The target was acid phosphatase.

Target sequence: MKLLFVCLGNICRSPAAEAVMKKVIQNHHLTEKYICDSAGTCSYHEGQQADSRMRKVGKSRGYQVDSISRPVVSSDFKNFDYIFAMDNDNYYELLDRCPEQYKQKIFKMVDFCTTIKTTEVPDPYYGGEKGFHRVIDILEDACENLIIKLEEGKLIN

Starting minibinder sequence: MSRRRFSNAEIRELARRHGGEALGYHLIRYFSYVRQNGSADEAVLRAFLEENAEAVRADPDAVIGALAAYDEELGRRFARVMVREARRR

Structure prediction before any mutation:
């Protein structure tokens, strides 16, 4: 099963989501079943490492944020089983670009949160170190419930 | 709310007119930040200014105009930051 995490630039939020989800999958002993990737709605950072602040904060929390930025491409909608938007701008841009037959694959990442109440995974780019920690806090909550829902076979809407 | 939200396509078109692809990306990110947080303080606006220094130097009124078209108060805040930056130099 292939999972794609999407934000604007693919340097902060979606690289962190990929790293957190990979660790959740590993902790559940499901590495043979799931493949994770991340991409951006814009290509501006294509070929670049994740933001150094996200890599540093991620490392301090036990994550290897080692993705290389790439844009979302049209084949992603067919090739991935589920696509997770970090914020509402990402979500509606994905729906706008996505062929009708694949739109049911697109979800908001925060819809899987169980303890943290938030409407989006906020963009940490302009914030301080606390912003990068908050992104990971949200993603830890969301990804743990996500793997449970995936194993139940109950990703609906 | 006085704020007018642009689509990403509209933001890219504004950027094409004034500062190219880099400005478009940075405007999308900046406006997403303002939407998610309700506002941006002067430090965040300065960070945006520094990222787009070439576009700002080439045509500062166009950049102010793009911000003001999104939110008139953002346009005024940017203009005030521009005055302070000129005095520091």
């Amino acid at each position: 099963m292939k999972l794609l995490f999407v934000c604007l630039g693919n340097i902060c939020r979606s690289p962190a989501a990929e790293a957190v989800m990979k660790k959740v999958i590993q902790n559940h002993h499901l590495t043979e079943k799931y493949i994770c990737d991340s991409a951006g709605t814009c290509s501006y950072h294509e070929g670049q490492q994740a933001d150094s602040r996200m890599r540093k904060v991620g490392k301090s929390r036990g994550y290897q944020v080692d993705s290389i930025s790439r844009p979302v491409v049209s084949s992603d909608f067919k090739n991935f089983d589920y696509i997770f938007a970090m914020d509402n701008d990402n979500y509606y841009e994905l729906l706008d670009r996505c062929p009708e037959q694949y739109k049911q694959k697109i979800f908001k990442m925060v819809d899987f949160c169980t303890t943290i109440k938030t409407t989006e995974v906020p963009d940490p780019y302009y914030g301080g170190e606390k912003g990068f920690h908050r992104v990971i806090d949200i993603l830890e909550d969301a990804c743990e419930n996500l793997i449970i829902k995936l194993e139940e076979g109950k990703l609906i809407n | 709310m006085s704020r007018r939200r642009f689509s990403n396509a509209e933001i890219r078109e504004l950027a094409r007119r004034h500062g190219g692809e880099a400005l478009g990306y940075h405007l999308i990110r900046y406006f997403s930040y303002v939407r998610q947080n309700g506002s941006a303080d002067e430090a965040v606006l300065r960070a945006f200014l520094e990222e787009n220094a070439e576009a700002v130097r080439a045509d500062p009124d166009a950049v102010i105009g793009a911000l003001a078209a999104y939110d008139e108060e953002l346009g005024r805040r940017f203009a005030r930051v521009m005055v302070r930056e000129a005095r520091r130099r």

All structures and outcomes here were computed, and none was measured by experiment.

The first mutant carried A47L in binder helix 3, where alanine rested against target Y126. Predicted binding after A47L was about the same, so the starting design remained the incumbent, the best design so far and the parent of each new mutant. Leucine met the same ring, and its extra bulk apparently added nothing useful.

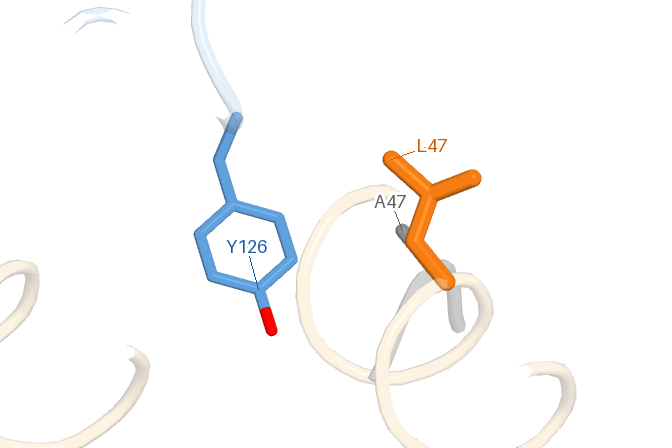
A47L beside target Y126, with the old side chain in gray, the new one in orange and the target in blue. Dashes in these pictures mark polar contacts in a single prediction; the text follows the consensus of the predictions, so the two can differ.

I28Y and Q36N came together in helix 2, where I28 touched target L8 and Q36 hydrogen-bonded to target D87 and the D123 backbone. For this variant, modelled binding deteriorated. Y28 kept the L8 contact and bonded to target D89, but N36 only grazed target E120. Asparagine, one carbon shorter, probably could not reach glutamine's partners, although neither substitution was tested alone.

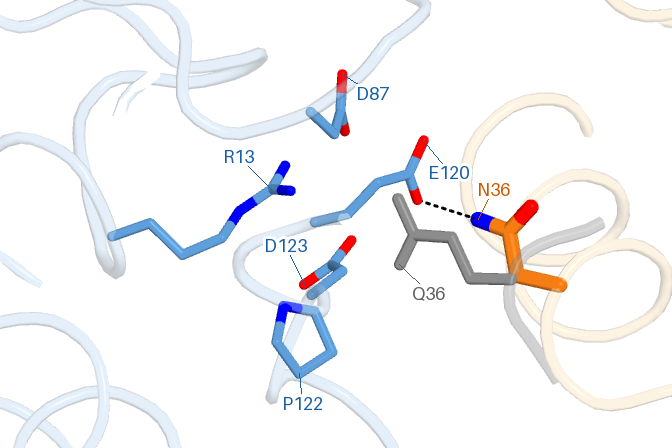
Q36N with target D87, E120 and D123.

R29A and Q36W replaced a helix 2 arginine lying against target L8 and Y125, along with the hydrogen-bonding glutamine. With both, the binder was predicted to rank below the incumbent. A29 touched target Y126 instead, W36 leaned on target P122, and binder S32 lost its hydrogen bond to target D89. The new nonpolar contacts seemingly could not repay the losses.

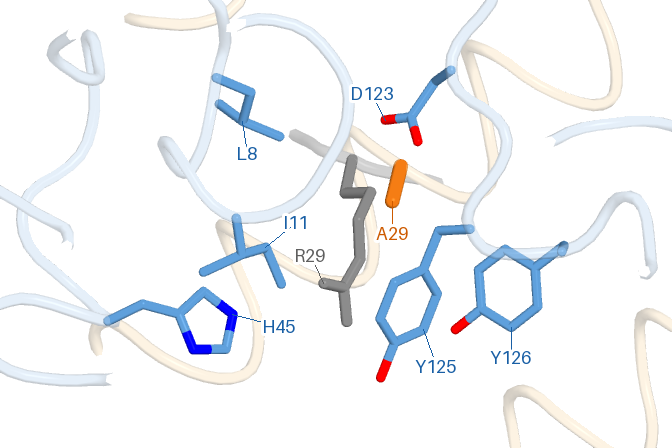
R29A with target L8, Y125 and Y126.

Y25E was paired with Q36R at the same glutamine. In helix 2, Y25 nestled among target L8, G9, C42, Y44 and H45, hydrogen-bonding to the histidine. Predicted binding after these substitutions was far weaker. The binder could not be placed reliably, leaving no contacts to interpret, but a charged glutamate was plausibly a poor substitute for a well-enclosed ring.

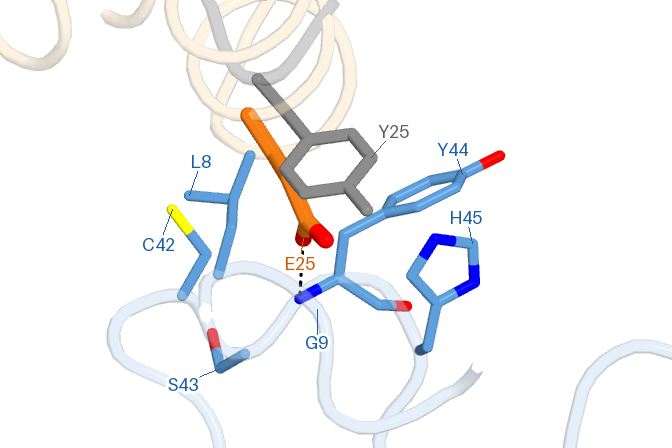
Y25E with target L8, G9, C42, Y44 and H45.

R35L changed a helix 2 arginine that formed salt bridges with target D89 and E120. For this mutant, computed binding declined. Leucine found no lasting partner, and although binder R4 picked up D89, this acidic patch appeared to favor a positive charge at position 35.

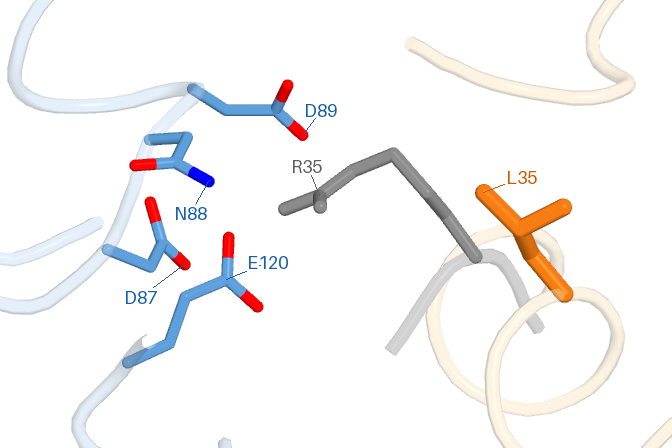
R35L with target D89 and E120.

Q36Y again replaced the glutamine bonded to target D87 and D123, while F48N changed a helix 3 ring that brushed target Y126. The predictions placed this mutant below the incumbent. Y36 bonded to target T118 and lay against E120 and P122, and N48 bonded to target Y126. These new bonds may have been worth less than the glutamine's, or removing the phenylalanine may have loosened the binder's fold.

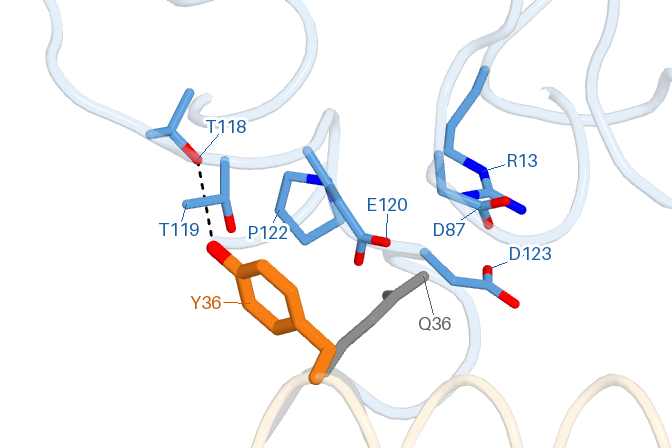
Q36Y with target D87, T118, E120, P122 and D123.

F48Y added a hydroxyl to that same ring at the edge of target Y126. Binding after F48Y was predicted to be weaker. Y48 made fuller contact with Y126, while binder E51 lost its hydrogen bond to it. The hydroxyl may have been awkward to accommodate, but the contacts gave no clear cause.

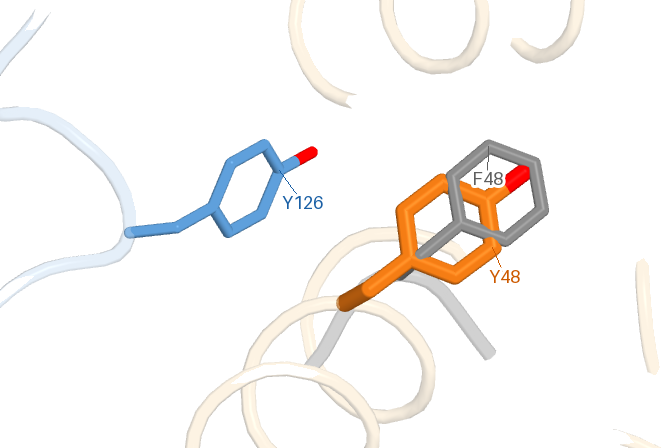
F48Y with target Y126.

V44Y replaced a helix 3 valine that sat against target Y126. For this variant, modelled binding worsened. The new tyrosine touched target Y126 and G127, but binder Y33 and E51 lost interactions with Y126, and binder H26 left the target's own Y44. The larger ring probably crowded its neighbors.

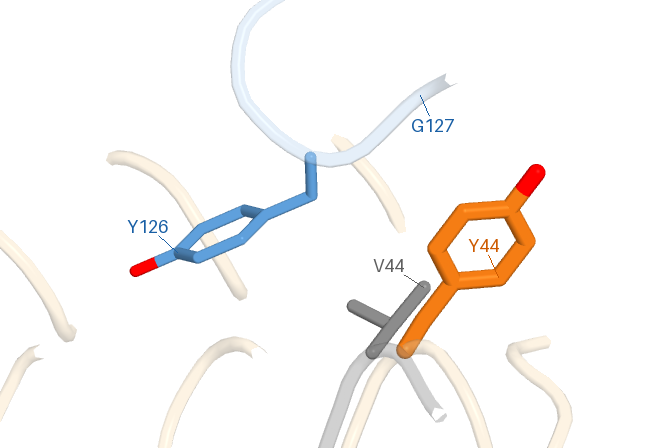
Binder V44Y with target Y126 and G127.

Y25T and R29W changed the tyrosine bonded to target H45 and the arginine beside target L8 and Y125. With this pair, the binder ranked far below the incumbent in the predictions. No dependable model of the complex emerged. Shrinking one side chain while enlarging another a helical turn away may have spoiled the fit.

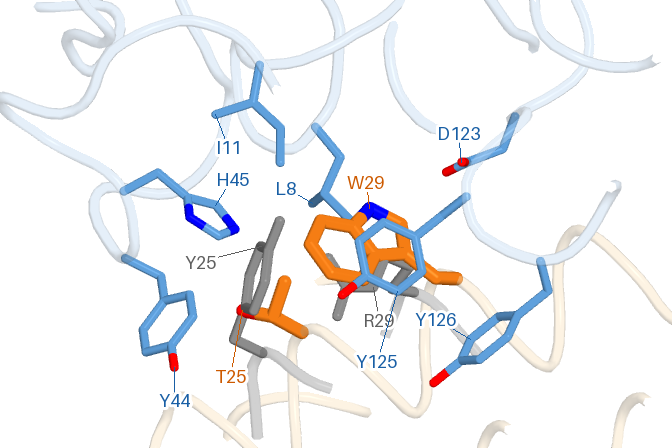
R29W and Y25T with target L8, Y44, H45 and Y125.

A22V, at a helix 2 alanine touching target Y44, was combined with F48Y near target Y126. Computed binding after the pair was weaker. V22 only skimmed Y44, binder Y25 lost target G9, and Y48 again met Y126. Valine may have fitted less snugly, but F48Y was already unfavorable alone, so the effect of A22V remained uncertain.

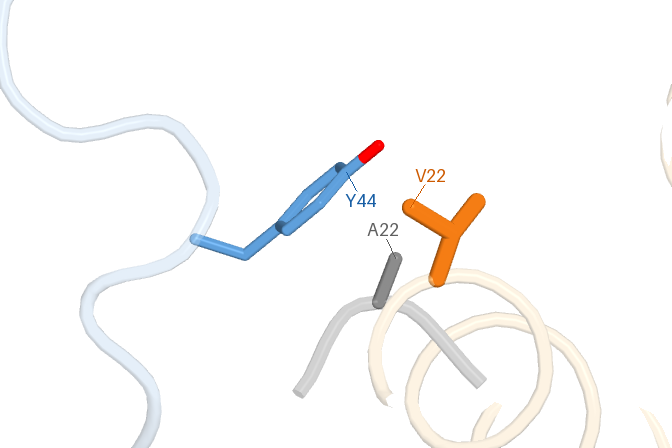
A22V with target Y44.

E21D and R35E altered two helix 2 residues, one scarcely reaching target S43 and the other bridging target D89 and E120. For this mutant, predicted binding deteriorated. D21 had no stable contact, and E35 put a negative charge near D89. Repulsion and the lost bridges likely outweighed new salt bridges from binder R4 and R29 to target D89 and D123, respectively.

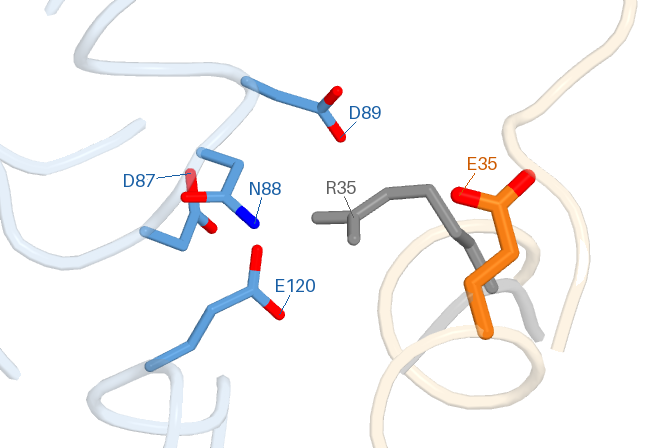
R35E with target D87, D89 and E120.

H26I replaced a helix 2 histidine resting on target Y44. With H26I, the binder was expected to rank below the incumbent. Isoleucine made no steady contact, and binder A47 and E51 lost interactions with target Y126. A side chain branched so near the backbone may have shifted how helices 2 and 3 sat together.

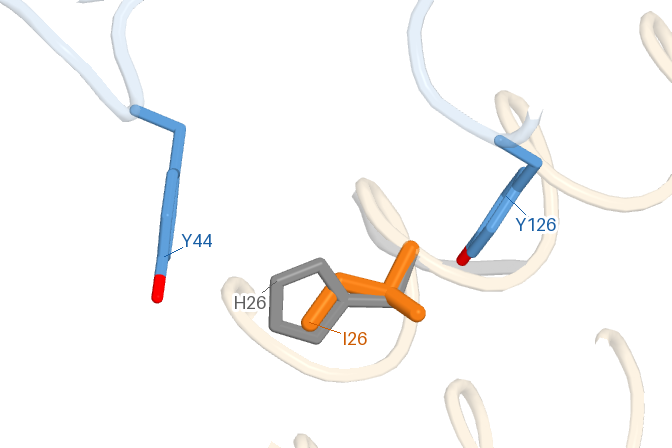
H26I with target Y44 and Y126.

R29Y and V44W put aromatic rings where arginine had touched target L8 and Y125 and valine had touched target Y126. Modelled binding after both was far weaker. The binder's placement was too uncertain to show contacts, so crowding around the target's adjacent tyrosines was only a possible explanation.

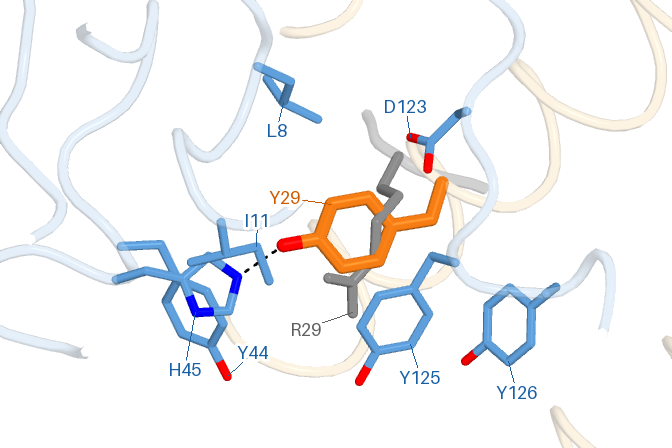
R29Y with target L8, Y125 and Y126.

R5A trimmed a binder loop arginine that lightly touched target D89. For this variant, predicted binding was essentially unchanged, and the substitution was not kept. Alanine had no consistent contact, suggesting that the arginine's glancing one had contributed little.

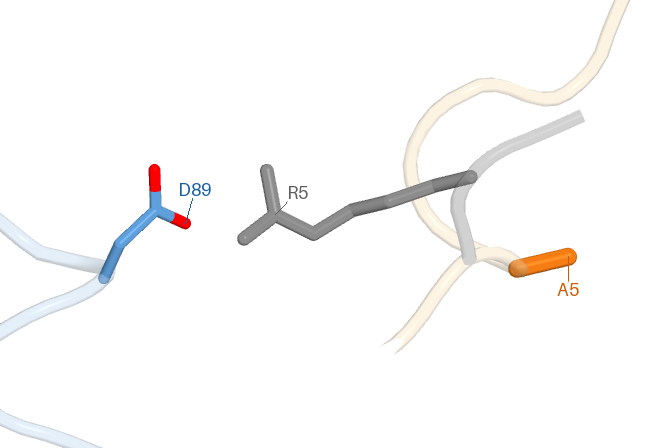
R5A with target D89.

R29F changed only the arginine lying along target L8 and Y125. With R29F, the computed ranking fell below the incumbent's. Phenylalanine kept both contacts and added target H45, but binder Y25 lost target L8 and G9 and its hydrogen bond to H45. The new ring seemed to compete for the tyrosine's space.

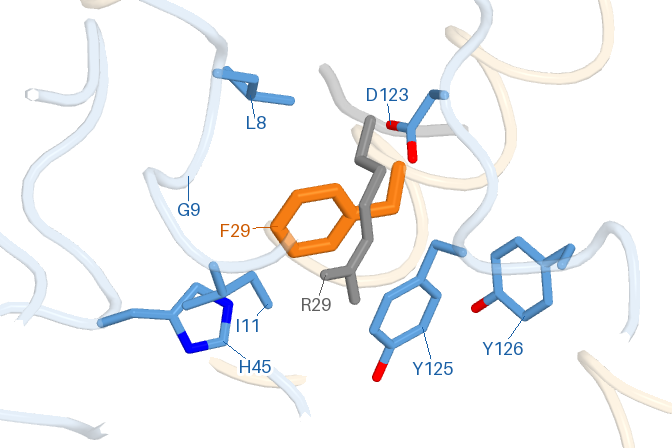
R29F with target L8, G9, H45 and Y125.

R29M and F48M put methionines in place of that arginine and the phenylalanine bordering target Y126. Binding after these substitutions was expected to be weaker. Both methionines touched Y126, and M29 kept target Y125 but not L8. Binder S32 and Q36 lost their bonds to target D89 and D87, so the added packing perhaps came at the expense of polar contacts.

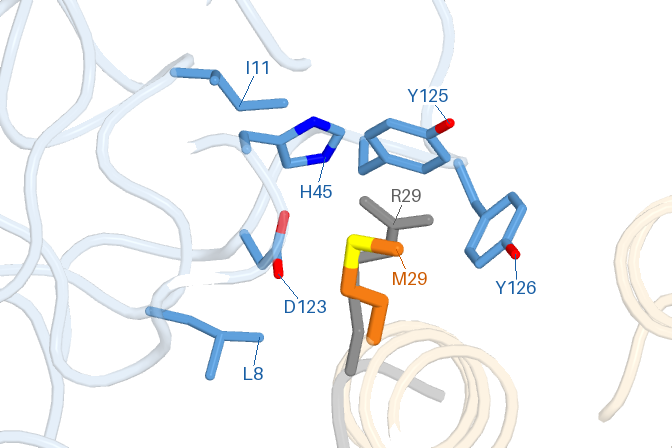
R29M with target L8, Y125 and Y126.

Y30L replaced a helix 2 tyrosine that lay against target Y126. For this variant, predicted binding improved greatly, and it became the incumbent. Leucine only brushed Y126, binder H26 lost contact with target Y44, and binder E51 lost its bond to Y126, so the contacts did not explain the gain. A smaller, helix-favoring side chain may have let the binder settle better. The result also suggested that losing the E51 bond was not enough to explain earlier setbacks.

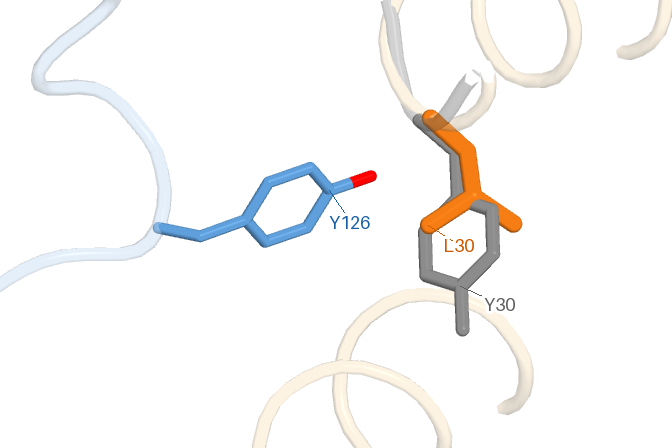
Y30L with target Y126.

A47V and E51D were made in helix 3 of the Y30L incumbent, where A47 touched target Y126 and E51 hydrogen-bonded to target Y125. With both, the binder was predicted to rank above the incumbent and replaced it. V47 and D51 kept those contacts, binder R29 gained a hydrogen bond to Y125, and binder R12 lost its salt bridge with target E93. The pair may have refined the fit around the two tyrosines, though neither substitution could be credited separately.

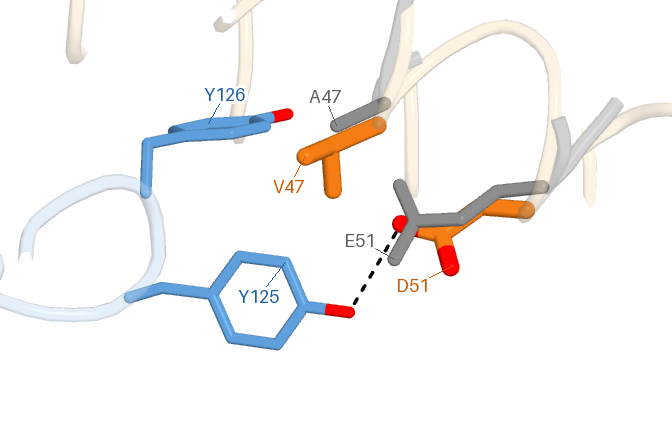
E51D and A47V with target Y125 and Y126.

The best design carried Y30L, A47V and E51D. It was predicted to bind far better than the start, with a confidently modelled interface.

Final sequence: MSRRRFSNAEIRELARRHGGEALGYHLIRLFSYVRQNGSADEAVLRVFLEDNAEAVRADPDAVIGALAAYDEELGRRFARVMVREARRR

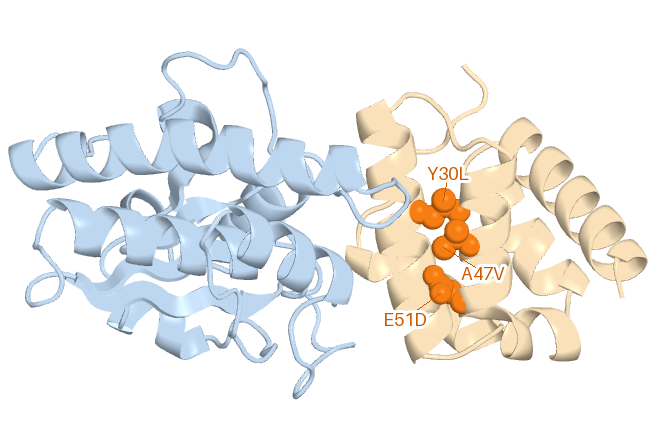
The whole final complex, with the target in pale blue, the binder in pale orange and side chains that differ from the start as orange spheres.

Overall, the predictions favored an interface carried by binder helix 2. Tyrosine at 25 filled the site formed by target L8, G9, C42, Y44 and H45, flanked by small A22 and nonpolar I28. Arginine at 29 supplied both a long chain for packing and a hydrogen bond to target Y125. The target's acidic patch suited hydrogen-bond donors and positive charge: S32 for D89, R35 for D89 and E120, and Q36 for D87 and the D123 backbone. Single substitutions supported keeping H26, R29, R35, V44 and F48, whereas Y25 and Q36 were only ever changed alongside another residue.

Around target Y125 and Y126, the predictions favored modest aliphatic side chains, namely binder L30, V44 and V47, together with the ring of Y33 and a hydrogen bond from D51. They disfavored aromatic rings at binder positions 29 and 44, a nonpolar or acidic residue at 35, and new contacts that came at the cost of those made by Y25 or Q36.